# Meeting a Greasy Helix with Charged Edges: A Three-Helix Binder on Shikimate Kinase

How does a small protein hold a surface that is oily in the middle and charged at the rim? That is the problem at this site. One helix of the target offers valine, phenylalanine and methionine, with an aspartate and a serine among them. A second helix adds isoleucine and leucines beside lysine and arginine. A binder must cover the oily parts without stranding the polar ones.

The target is shikimate kinase from an alphaproteobacterium, an enzyme that uses ATP to phosphorylate shikimate. The binder is a 64-residue minibinder with three helices. Everything here, structures and binding effects alike, is computed; nothing has been measured.

Target sequence: MDKDLVKLLDRPIVMVGLMGAGKTSVGRALARRLGVVFVDSDKEIEAAAGCSVVDIFSMYGEAEFRRVEQRVIERLLDTDPRVKVLSTGEGAFITPAVREILLKNALTIWLKADLELLVKRTNSRNTRPQLLHADSRKILGQLIDERYQTYACADITVETRDENLRKTLDKVICAIKQHITKGKKNGSKETC

Starting binder sequence: MSYSEMIDIIKEQRKKFLSENSGNDENIRELVKSFLKKLEKYFKKEYGIDFTISDLKDLLSFQL

Computed backbone of the complex, before any changes:
Amino acid sequence: MDKDLVKLLDRPIVMVGLMGAGKTSVGRALARRLGVVFVDSDKEIEAAAGCSVVDIFSMYGEAEFRRVEQRVIERLLDTDPRVKVLSTGEGAFITPAVREILLKNALTIWLKADLELLVKRTNSRNTRPQLLHADSRKILGQLIDERYQTYACADITVETRDENLRKTLDKVICAIKQHITKGKKNGSKETC
Amino acid sequence: MSYSEMIDIIKEQRKKFLSENSGNDENIRELVKSFLKKLEKYFKKEYGIDFTISDLKDLLSFQL
């Protein structure tokens, strides 16, 4: 556990980014390293709804899903303990109302992966490695074009590479420390 | 066909399905199953695309 860093945290840490960027795995590892609770907002939505997030989205569409998602995220931000790590769905930070709440009430971390890494990770996780007529590369490329400008609004950006989880986690820890130090020292920049 | 075009088609078909199934009190899982089956047939008939139910769920999951 990193006890000195935890003492400096006064709000939830929220992971944002595309599927395949490592939000859940890195977020869980970060929570363990800090000795705080990890929460996955999609799992919380599923628990509240009694069905999978894909089922909700399939039948009732984006608008209804985003309303449920917003209510769940608001509850998670208000629930003790305040300092926790929260993994969000890909579209949560894209939703303007949710983004405003997250930027106001949390330390947001964008896990930024390039297209090739996302393609590799998406294909390796899927028991059906490719959509029949949809190229995962094309889909992910379109999502990058649509979303990365918005994800860039996160407090912290950490670029992920084809590397082990420990190395990515170390980069995240370093970025958090750097962000907190800059805020307290009025913009002084230090390399970790 | 682009991902955006596929999603727009799905949105249109969902609206139609919900209208046609107004008052249907089956549980959500049965409604989803019925809807995805209709989508599978629609894409094959109208565009010659052989999506499975799993493919359709994967397409939708990118929106989450």

In the starting model, binder Leu64 sits among target Val53, Val54, Phe57 and Phe65, while binder Phe62 covers Met19, Thr122, Ile139, Leu140 and Leu143. Binder Arg14, Phe17 and Phe35 gather around target Met59. This design is our first reference.

## Leu31→Ile + Lys57→Leu

Leu31, on the binder's second helix, touches target Met59. Lys57, on the third, lies against Val54 and forms a salt bridge with Asp55. The candidate makes both positions purely oily.

Predicted affinity falls sharply, and the reference stays. The model gives no trustworthy placement for either new side chain, so there are no new contacts to read. A likely factor is the lost positive charge opposite Asp55, though the two mutations are not separated.

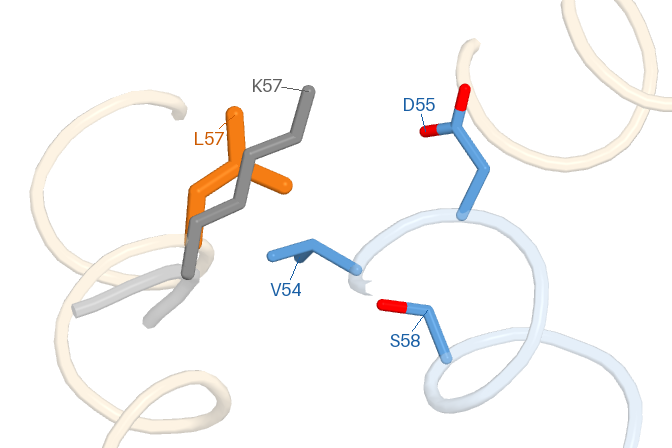
Close-up of Lys57→Leu, with the old side chain in gray, the new one in orange, and target residues Val54, Asp55 and Ser58 in blue. In every panel, a dashed line is a polar contact in that particular model; the discussion ignores those that don't recur across predictions.

## Asp58→Gln

Asp58, on the third helix, only brushes target Asn126 and Arg128. This single mutation swaps its negative charge for a longer, neutral amide.

The candidate comes out ahead in the prediction and becomes the reference. Gln58 now rests against Asn126 and Leu132, and binder Met6 picks up His133. The extra length probably helps the side chain reach its neighbors.

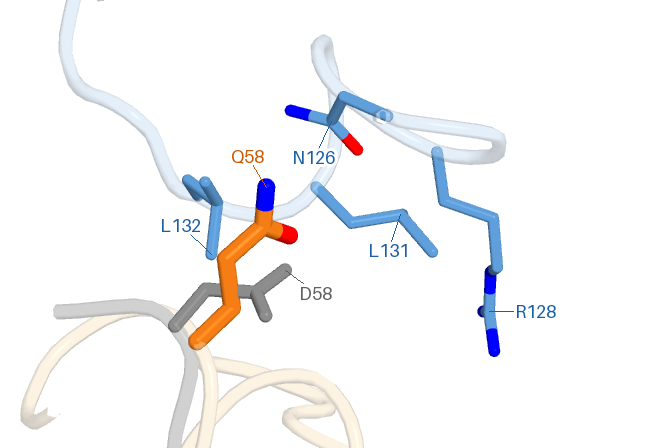
Close-up of Asp58→Gln, with target residues Asn126, Arg128, Leu131 and Leu132.

## Ser4→Asn + Val32→Ala

Ser4, on the first helix, has no steady partner on the target. Val32, on the second, touches Asp55 and Met59. One mutation adds an amide; the other trims a side chain.

The modelled interaction is essentially unchanged, so the reference stays. Asn4 gains a hydrogen bond to target Gln142, but Ala32 keeps only Asp55. Contacts from Met6 and Ile49 to His133, and from Ile28 to Ile56, also disappear. The new polar contact may simply offset the lost oily ones.

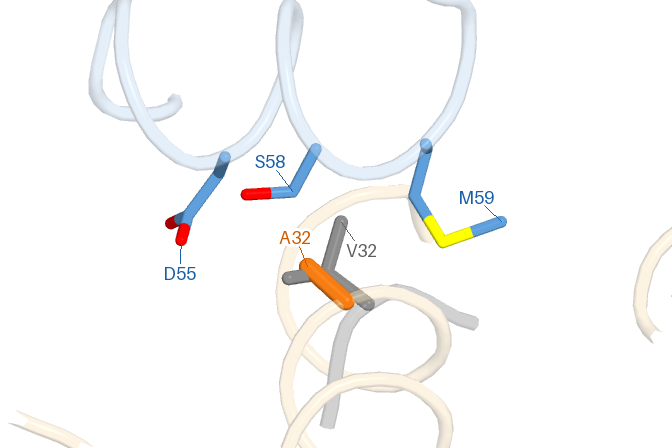
Close-up of Val32→Ala, with target residues Asp55, Ser58 and Met59.

## Arg29→Gln

Arg29, on the second helix, reaches the backbone of target Gly50 with a side-chain hydrogen bond. Glutamine removes the charge but can still hydrogen-bond.

In silico, this candidate matches the reference, which is kept. Gln29 makes the same bond to Gly50's backbone, which plausibly explains the level result. Binder Leu59 loses its contact with Leu132.

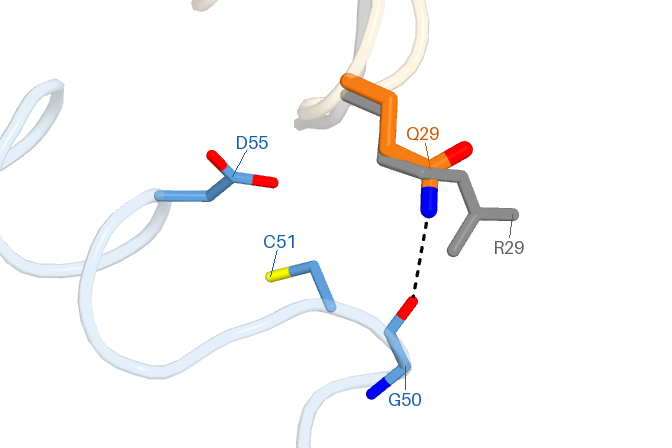
Close-up of Arg29→Gln, with target residues Gly50, Cys51 and Asp55.

## Phe51→Tyr + Leu64→Gln

Phe51, in a loop, touches target His133. Leu64, at the binder's C-terminus, fills the oily patch of Val53, Val54, Phe57 and Phe65, while its backbone hydrogen-bonds to Arg66 and to the backbone of Gly91. The candidate adds a hydroxyl at 51 and a polar amide at 64.

It is predicted to weaken binding severely, and the reference stands. Neither new residue is placed reliably. An amide is a poor match for a greasy patch, which makes Gln64 a reasonable suspect, but not a proven one.

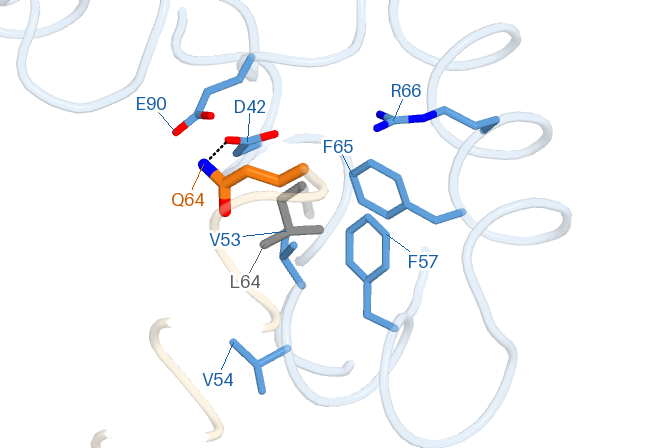
Close-up of Leu64→Gln, with target residues Asp42, Val53, Val54, Phe57, Phe65, Arg66 and Glu90.

## Ile28→Leu + Phe62→Tyr

Ile28, on the second helix, touches target Cys51, Ile56 and Tyr60. Phe62, on the third, currently meets Met19, Thr122 and Ile139. Both mutations are conservative.

Predicted affinity barely moves, and the reference remains. Leu28 exchanges Ile56 for Met59. Tyr62 keeps its three partners and adds Leu140 and Leu143, while Phe51 lets go of His133. Both replacements preserve much of the original oily character, which likely explains the tolerance.

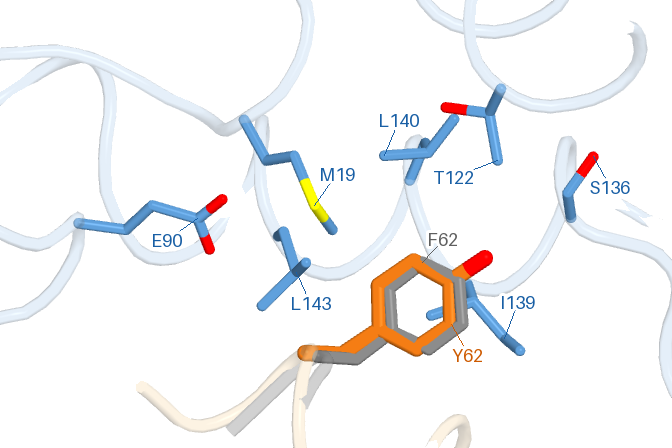
Close-up of Phe62→Tyr, with target residues Met19, Glu90, Thr122, Ser136, Ile139, Leu140 and Leu143.

## Ser61→Thr + Leu64→Phe

Ser61, on the third helix, lightly meets target Met19 and Val54. Leu64 is still in its patch of valines and phenylalanines. Here both side chains grow.

The candidate underperforms in silico, so the reference is unchanged. Again, neither new side chain has a dependable position. Phenylalanine is oily enough for the patch, so its added bulk may be the difficulty, with threonine possibly contributing.

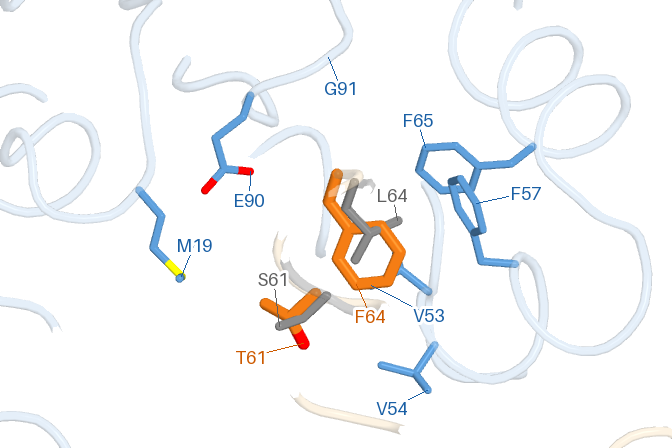
Close-up of Leu64→Phe and Ser61→Thr, with target residues Met19, Val53, Val54, Phe57, Phe65, Glu90 and Gly91.

## Leu60→Phe + Gln63→Asn

Both residues sit on the third helix. Leu60 touches target Phe57 and Ser58. Gln63 touches Phe57 and hydrogen-bonds to Arg66 through its own backbone.

The modelled interaction gets weaker, and the reference holds. Yet Phe60 keeps both partners, and Asn63 keeps its own while adding a hydrogen bond to Arg147. Leu64 also gains a backbone bond to Glu90. Losses fall elsewhere: Met6 and Phe51 leave His133, and Ile28 leaves Ile56. The contacts do not clearly explain the drop.

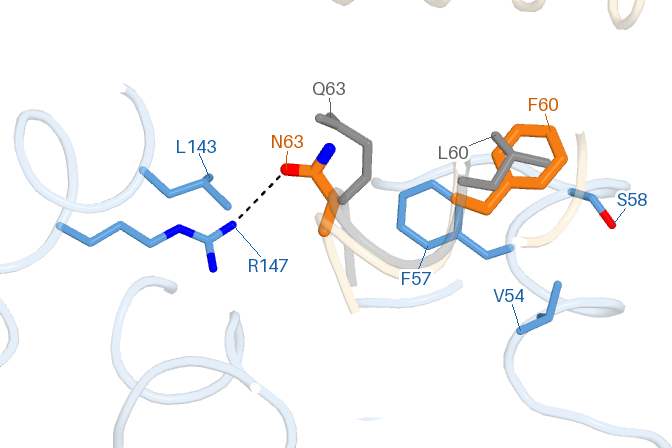
Close-up of Gln63→Asn and Leu60→Phe, with target residues Val54, Phe57, Ser58, Leu143 and Arg147.

## Lys57→Pro + Leu64→Met

Lys57 still pairs with target Asp55 and leans on Val54; Leu64 still occupies the oily patch. Proline removes the charge, and methionine offers a longer, unbranched oily chain.

This candidate comes out behind in the prediction; the reference stays put. Neither new residue has a confident placement. Proline is generally awkward within a helix and cannot replace lysine's charge, so it may account for much of the loss. Methionine's share is unknown.

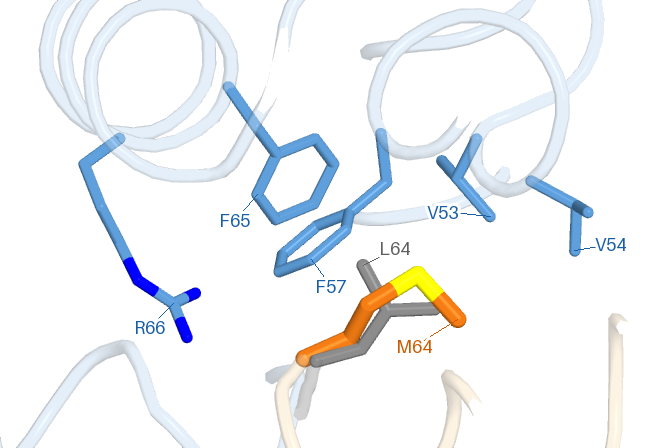
Close-up of Leu64→Met, with target residues Val53, Val54, Phe57, Phe65 and Arg66.

## Ser2→Glu + Leu36→Tyr

Ser2, near the binder's N-terminus, has no steady target contact. Leu36, on the second helix, hardly meets Ser58. The candidate brings in a negative charge and an aromatic ring with a hydroxyl.

It is predicted to strengthen binding and becomes the new reference. Glu2 forms a salt bridge with target Lys138. Tyr36 hydrogen-bonds to Asp55 and Ser58 and lies against Ser58, while Ile28 loses Ile56. Both additions suit their polar neighbors, so either or both could be responsible.

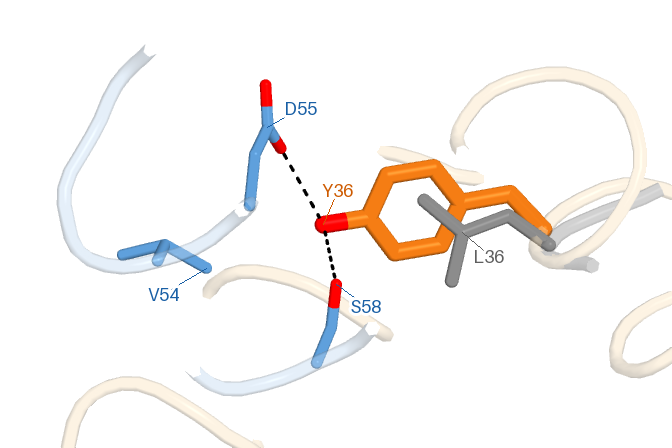
Close-up of Leu36→Tyr, with target residues Val54, Asp55 and Ser58.

## Arg29→Gln + Phe35→Gln

Arg29 again bonds to the backbone of target Gly50. Phe35, also on the second helix, covers Ser58 and Met59. Both become glutamine.

Predicted affinity falls, and the reference is retained. Gln29 keeps its bond. Gln35 hydrogen-bonds to Ser58, side chain and backbone, and still touches Met59. However, Arg14 loses its bonds to the backbone of Phe57 and Ser58, and Tyr36 loses Ser58. Since Arg29→Gln alone was neutral in an earlier reference, suspicion falls on replacing an aromatic ring with a polar chain beside Met59.

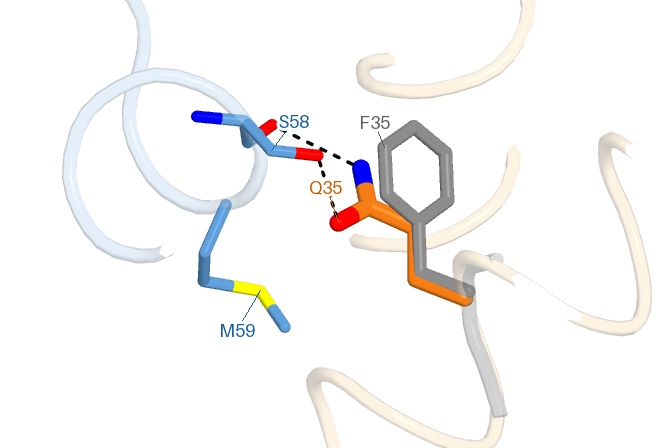
Close-up of Phe35→Gln, with target residues Ser58 and Met59.

## Val32→Ala + Gln63→Glu

Val32 touches target Asp55 and Met59. Gln63 touches Phe57, and its backbone bonds to Arg66. The candidate shortens one side chain and charges the other.

The prediction shows no meaningful change, so the reference continues. Ala32 and Glu63 keep all those contacts. Ile28 and Leu31 gain Met59, and Leu60 trades Ser58 for Val54, but Arg14 loses Met59 and its bond to Phe57's backbone. With the direct contacts preserved, a level result is unsurprising.

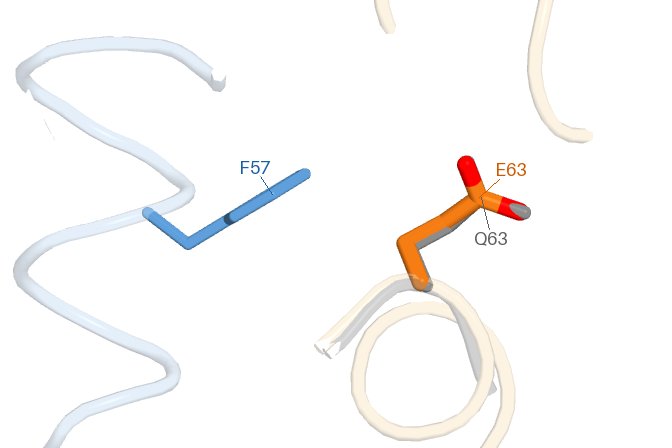
Close-up of Gln63→Glu, with target residue Phe57.

## Val32→Ala + Phe62→Tyr

Val32 has the same two partners, Asp55 and Met59. Phe62 covers target Met19, Thr122, Ile139, Leu140 and Leu143. This pairing combines a smaller side chain with an added hydroxyl.

The candidate outperforms the reference in silico and replaces it. Ala32 keeps both partners; Tyr62 keeps Ile139, Leu140 and Leu143 but not Met19 or Thr122. Met6 gains Ala134, Ile28 gains Met59, and Leu60 gains Val54. Arg14 loses Met59, Phe35 loses Ser58, and Leu59 loses Leu132. Such a mixed exchange does not explain the improvement.

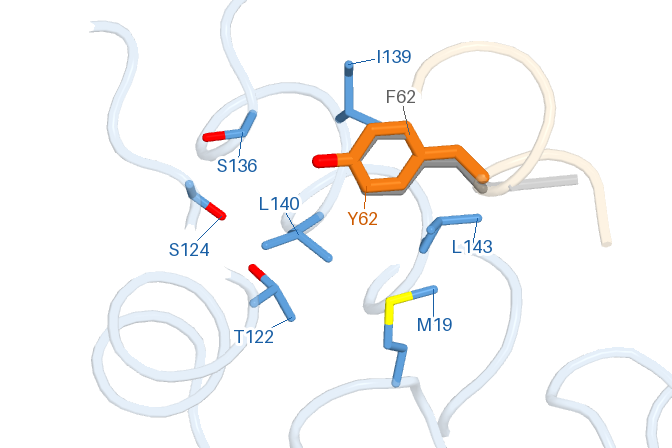
Close-up of Phe62→Tyr, with target residues Met19, Thr122, Ser124, Ser136, Ile139, Leu140 and Leu143.

## Asn27→Ser + Arg29→Lys

Asn27, in the loop before the second helix, has no steady target contact. Arg29 bonds to the backbone of target Gly50. The candidate shortens the first and keeps the second positive.

The modelled interaction gets stronger, and this becomes the reference. Ser27 still touches nothing steadily. Lys29 gives up the Gly50 bond and lies only loosely near Cys51 and Asp55, while Ile28 gains Asp55 and Phe35 regains Ser58. A positive charge near Asp55 may help, but the two mutations remain unseparated.

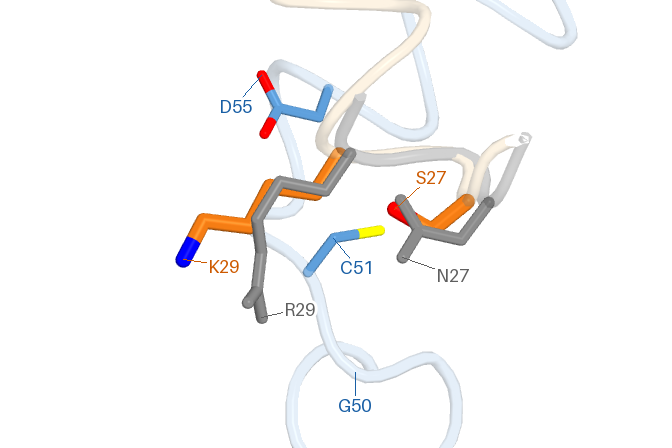
Close-up of Arg29→Lys and Asn27→Ser, with target residues Gly50, Cys51 and Asp55.

## Tyr3→Lys + Ala32→Asn

Tyr3, on the first helix, lies against target Ile139. Ala32 touches Asp55 and Met59. The candidate puts a charge at 3 and an amide at 32.

Predicted affinity drops steeply; the reference remains. No reliable placement emerges for either residue. Lysine is a poor substitute for an aromatic ring against isoleucine, and asparagine is more polar than alanine beside methionine, so either could contribute.

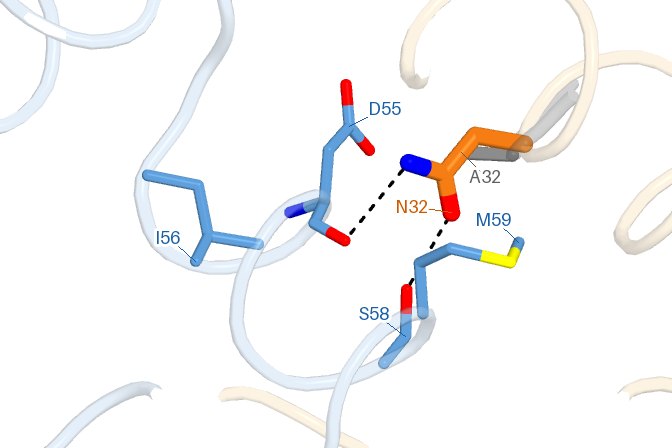
Close-up of Ala32→Asn, with target residues Asp55, Ile56, Ser58 and Met59.

## Phe51→His + Tyr62→Leu

Phe51 makes only slight contact with target His133. Tyr62 now covers Met19, Ile139, Leu140 and Leu143. Histidine is more polar than phenylalanine; leucine is oily but lacks a ring.

The candidate falls far behind in the prediction, and the reference is kept. His51 touches Leu131. Leu62 retains only Leu143, though its backbone bonds to Arg147, and Leu60 loses Val54. The smaller leucine probably covers too little of the surface, but His51 may share the blame.

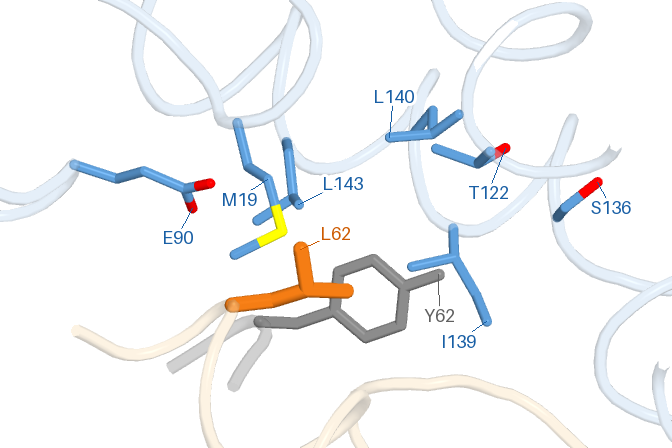
Close-up of Tyr62→Leu, with target residues Met19, Glu90, Thr122, Ser136, Ile139, Leu140 and Leu143.

## Ser4→Asn + Met6→Tyr

Both residues sit on the first helix. Ser4 has no steady target contact, and Met6 lightly meets His133 and Ala134. The candidate introduces an amide and an aromatic ring.

The computed result is a draw, leaving the reference in place. Asn4 finds no steady partner, Tyr6 makes only slight contact with His133, and Arg14 loses its bond to Ser58's backbone. With so little gained at either position, a flat outcome is plausible.

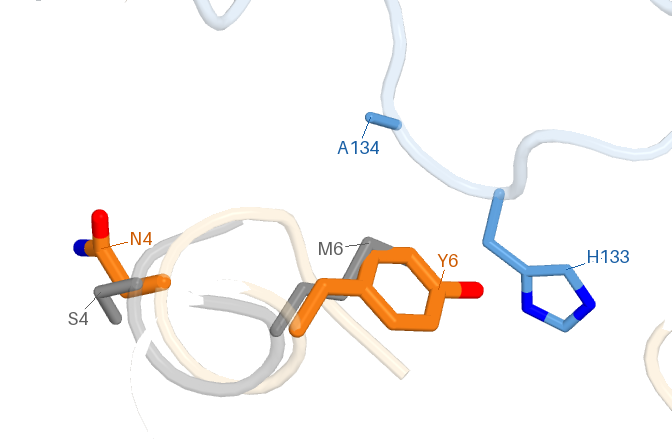
Close-up of Met6→Tyr and Ser4→Asn, with target residues His133 and Ala134.

## The best design

The overall best is the candidate that brought in Ser27 and Lys29. It also carries Glu2, Ala32, Tyr36, Gln58 and Tyr62, and is predicted to bind far more strongly than the starting design.

Final binder sequence: MEYSEMIDIIKEQRKKFLSENSGNDESIKELAKSFYKKLEKYFKKEYGIDFTISDLKQLLSYQL

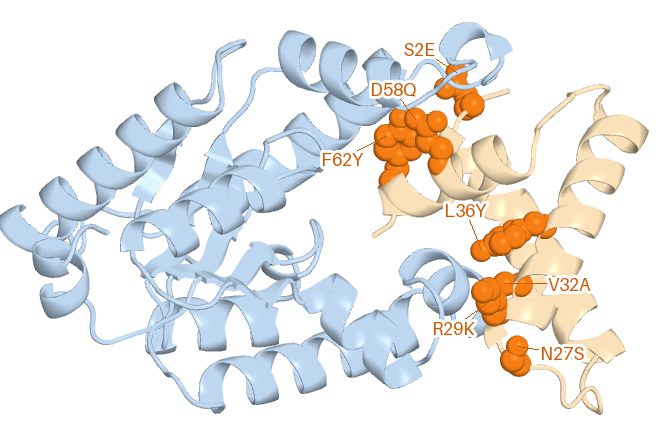
The whole final complex, with the target in pale blue, the binder in pale orange, and side chains that differ from the start as orange spheres.

## What this target wants from a binder

The predictions favor leucine at binder position 64, against target Val53, Val54, Phe57 and Phe65. Glutamine, phenylalanine and methionine all accompany losses there. Each came with a partner mutation, so the case is consistent rather than closed.

At 62, they favor a broad aromatic side chain over Ile139, Leu140 and Leu143. Phenylalanine and tyrosine both serve; leucine appears in a steep loss, alongside His51. Near Met59, keep Phe35 and a small residue at 32: alanine is tolerated or better, while asparagine comes with a large drop shared with Lys3. Tyr3 against Ile139 is also worth keeping.

Around the rim, match the target's polarity. Glu2 opposite Lys138 and Tyr36 beside Asp55 and Ser58 arrive together in a predicted gain. Lysine is the safer choice at 57, since leucine and proline both appear in losing pairs, though its salt bridge with Asp55 is absent from the final model. At 29, glutamine alone is neutral, and lysine belongs to a winning pair. Gln58, tested alone, has the clearest support.

Above all, avoid polar side chains in the oily patches, and do not judge a mutation by its new hydrogen bonds alone: Asn63 and Gln35 both gain them in candidates predicted to bind less well.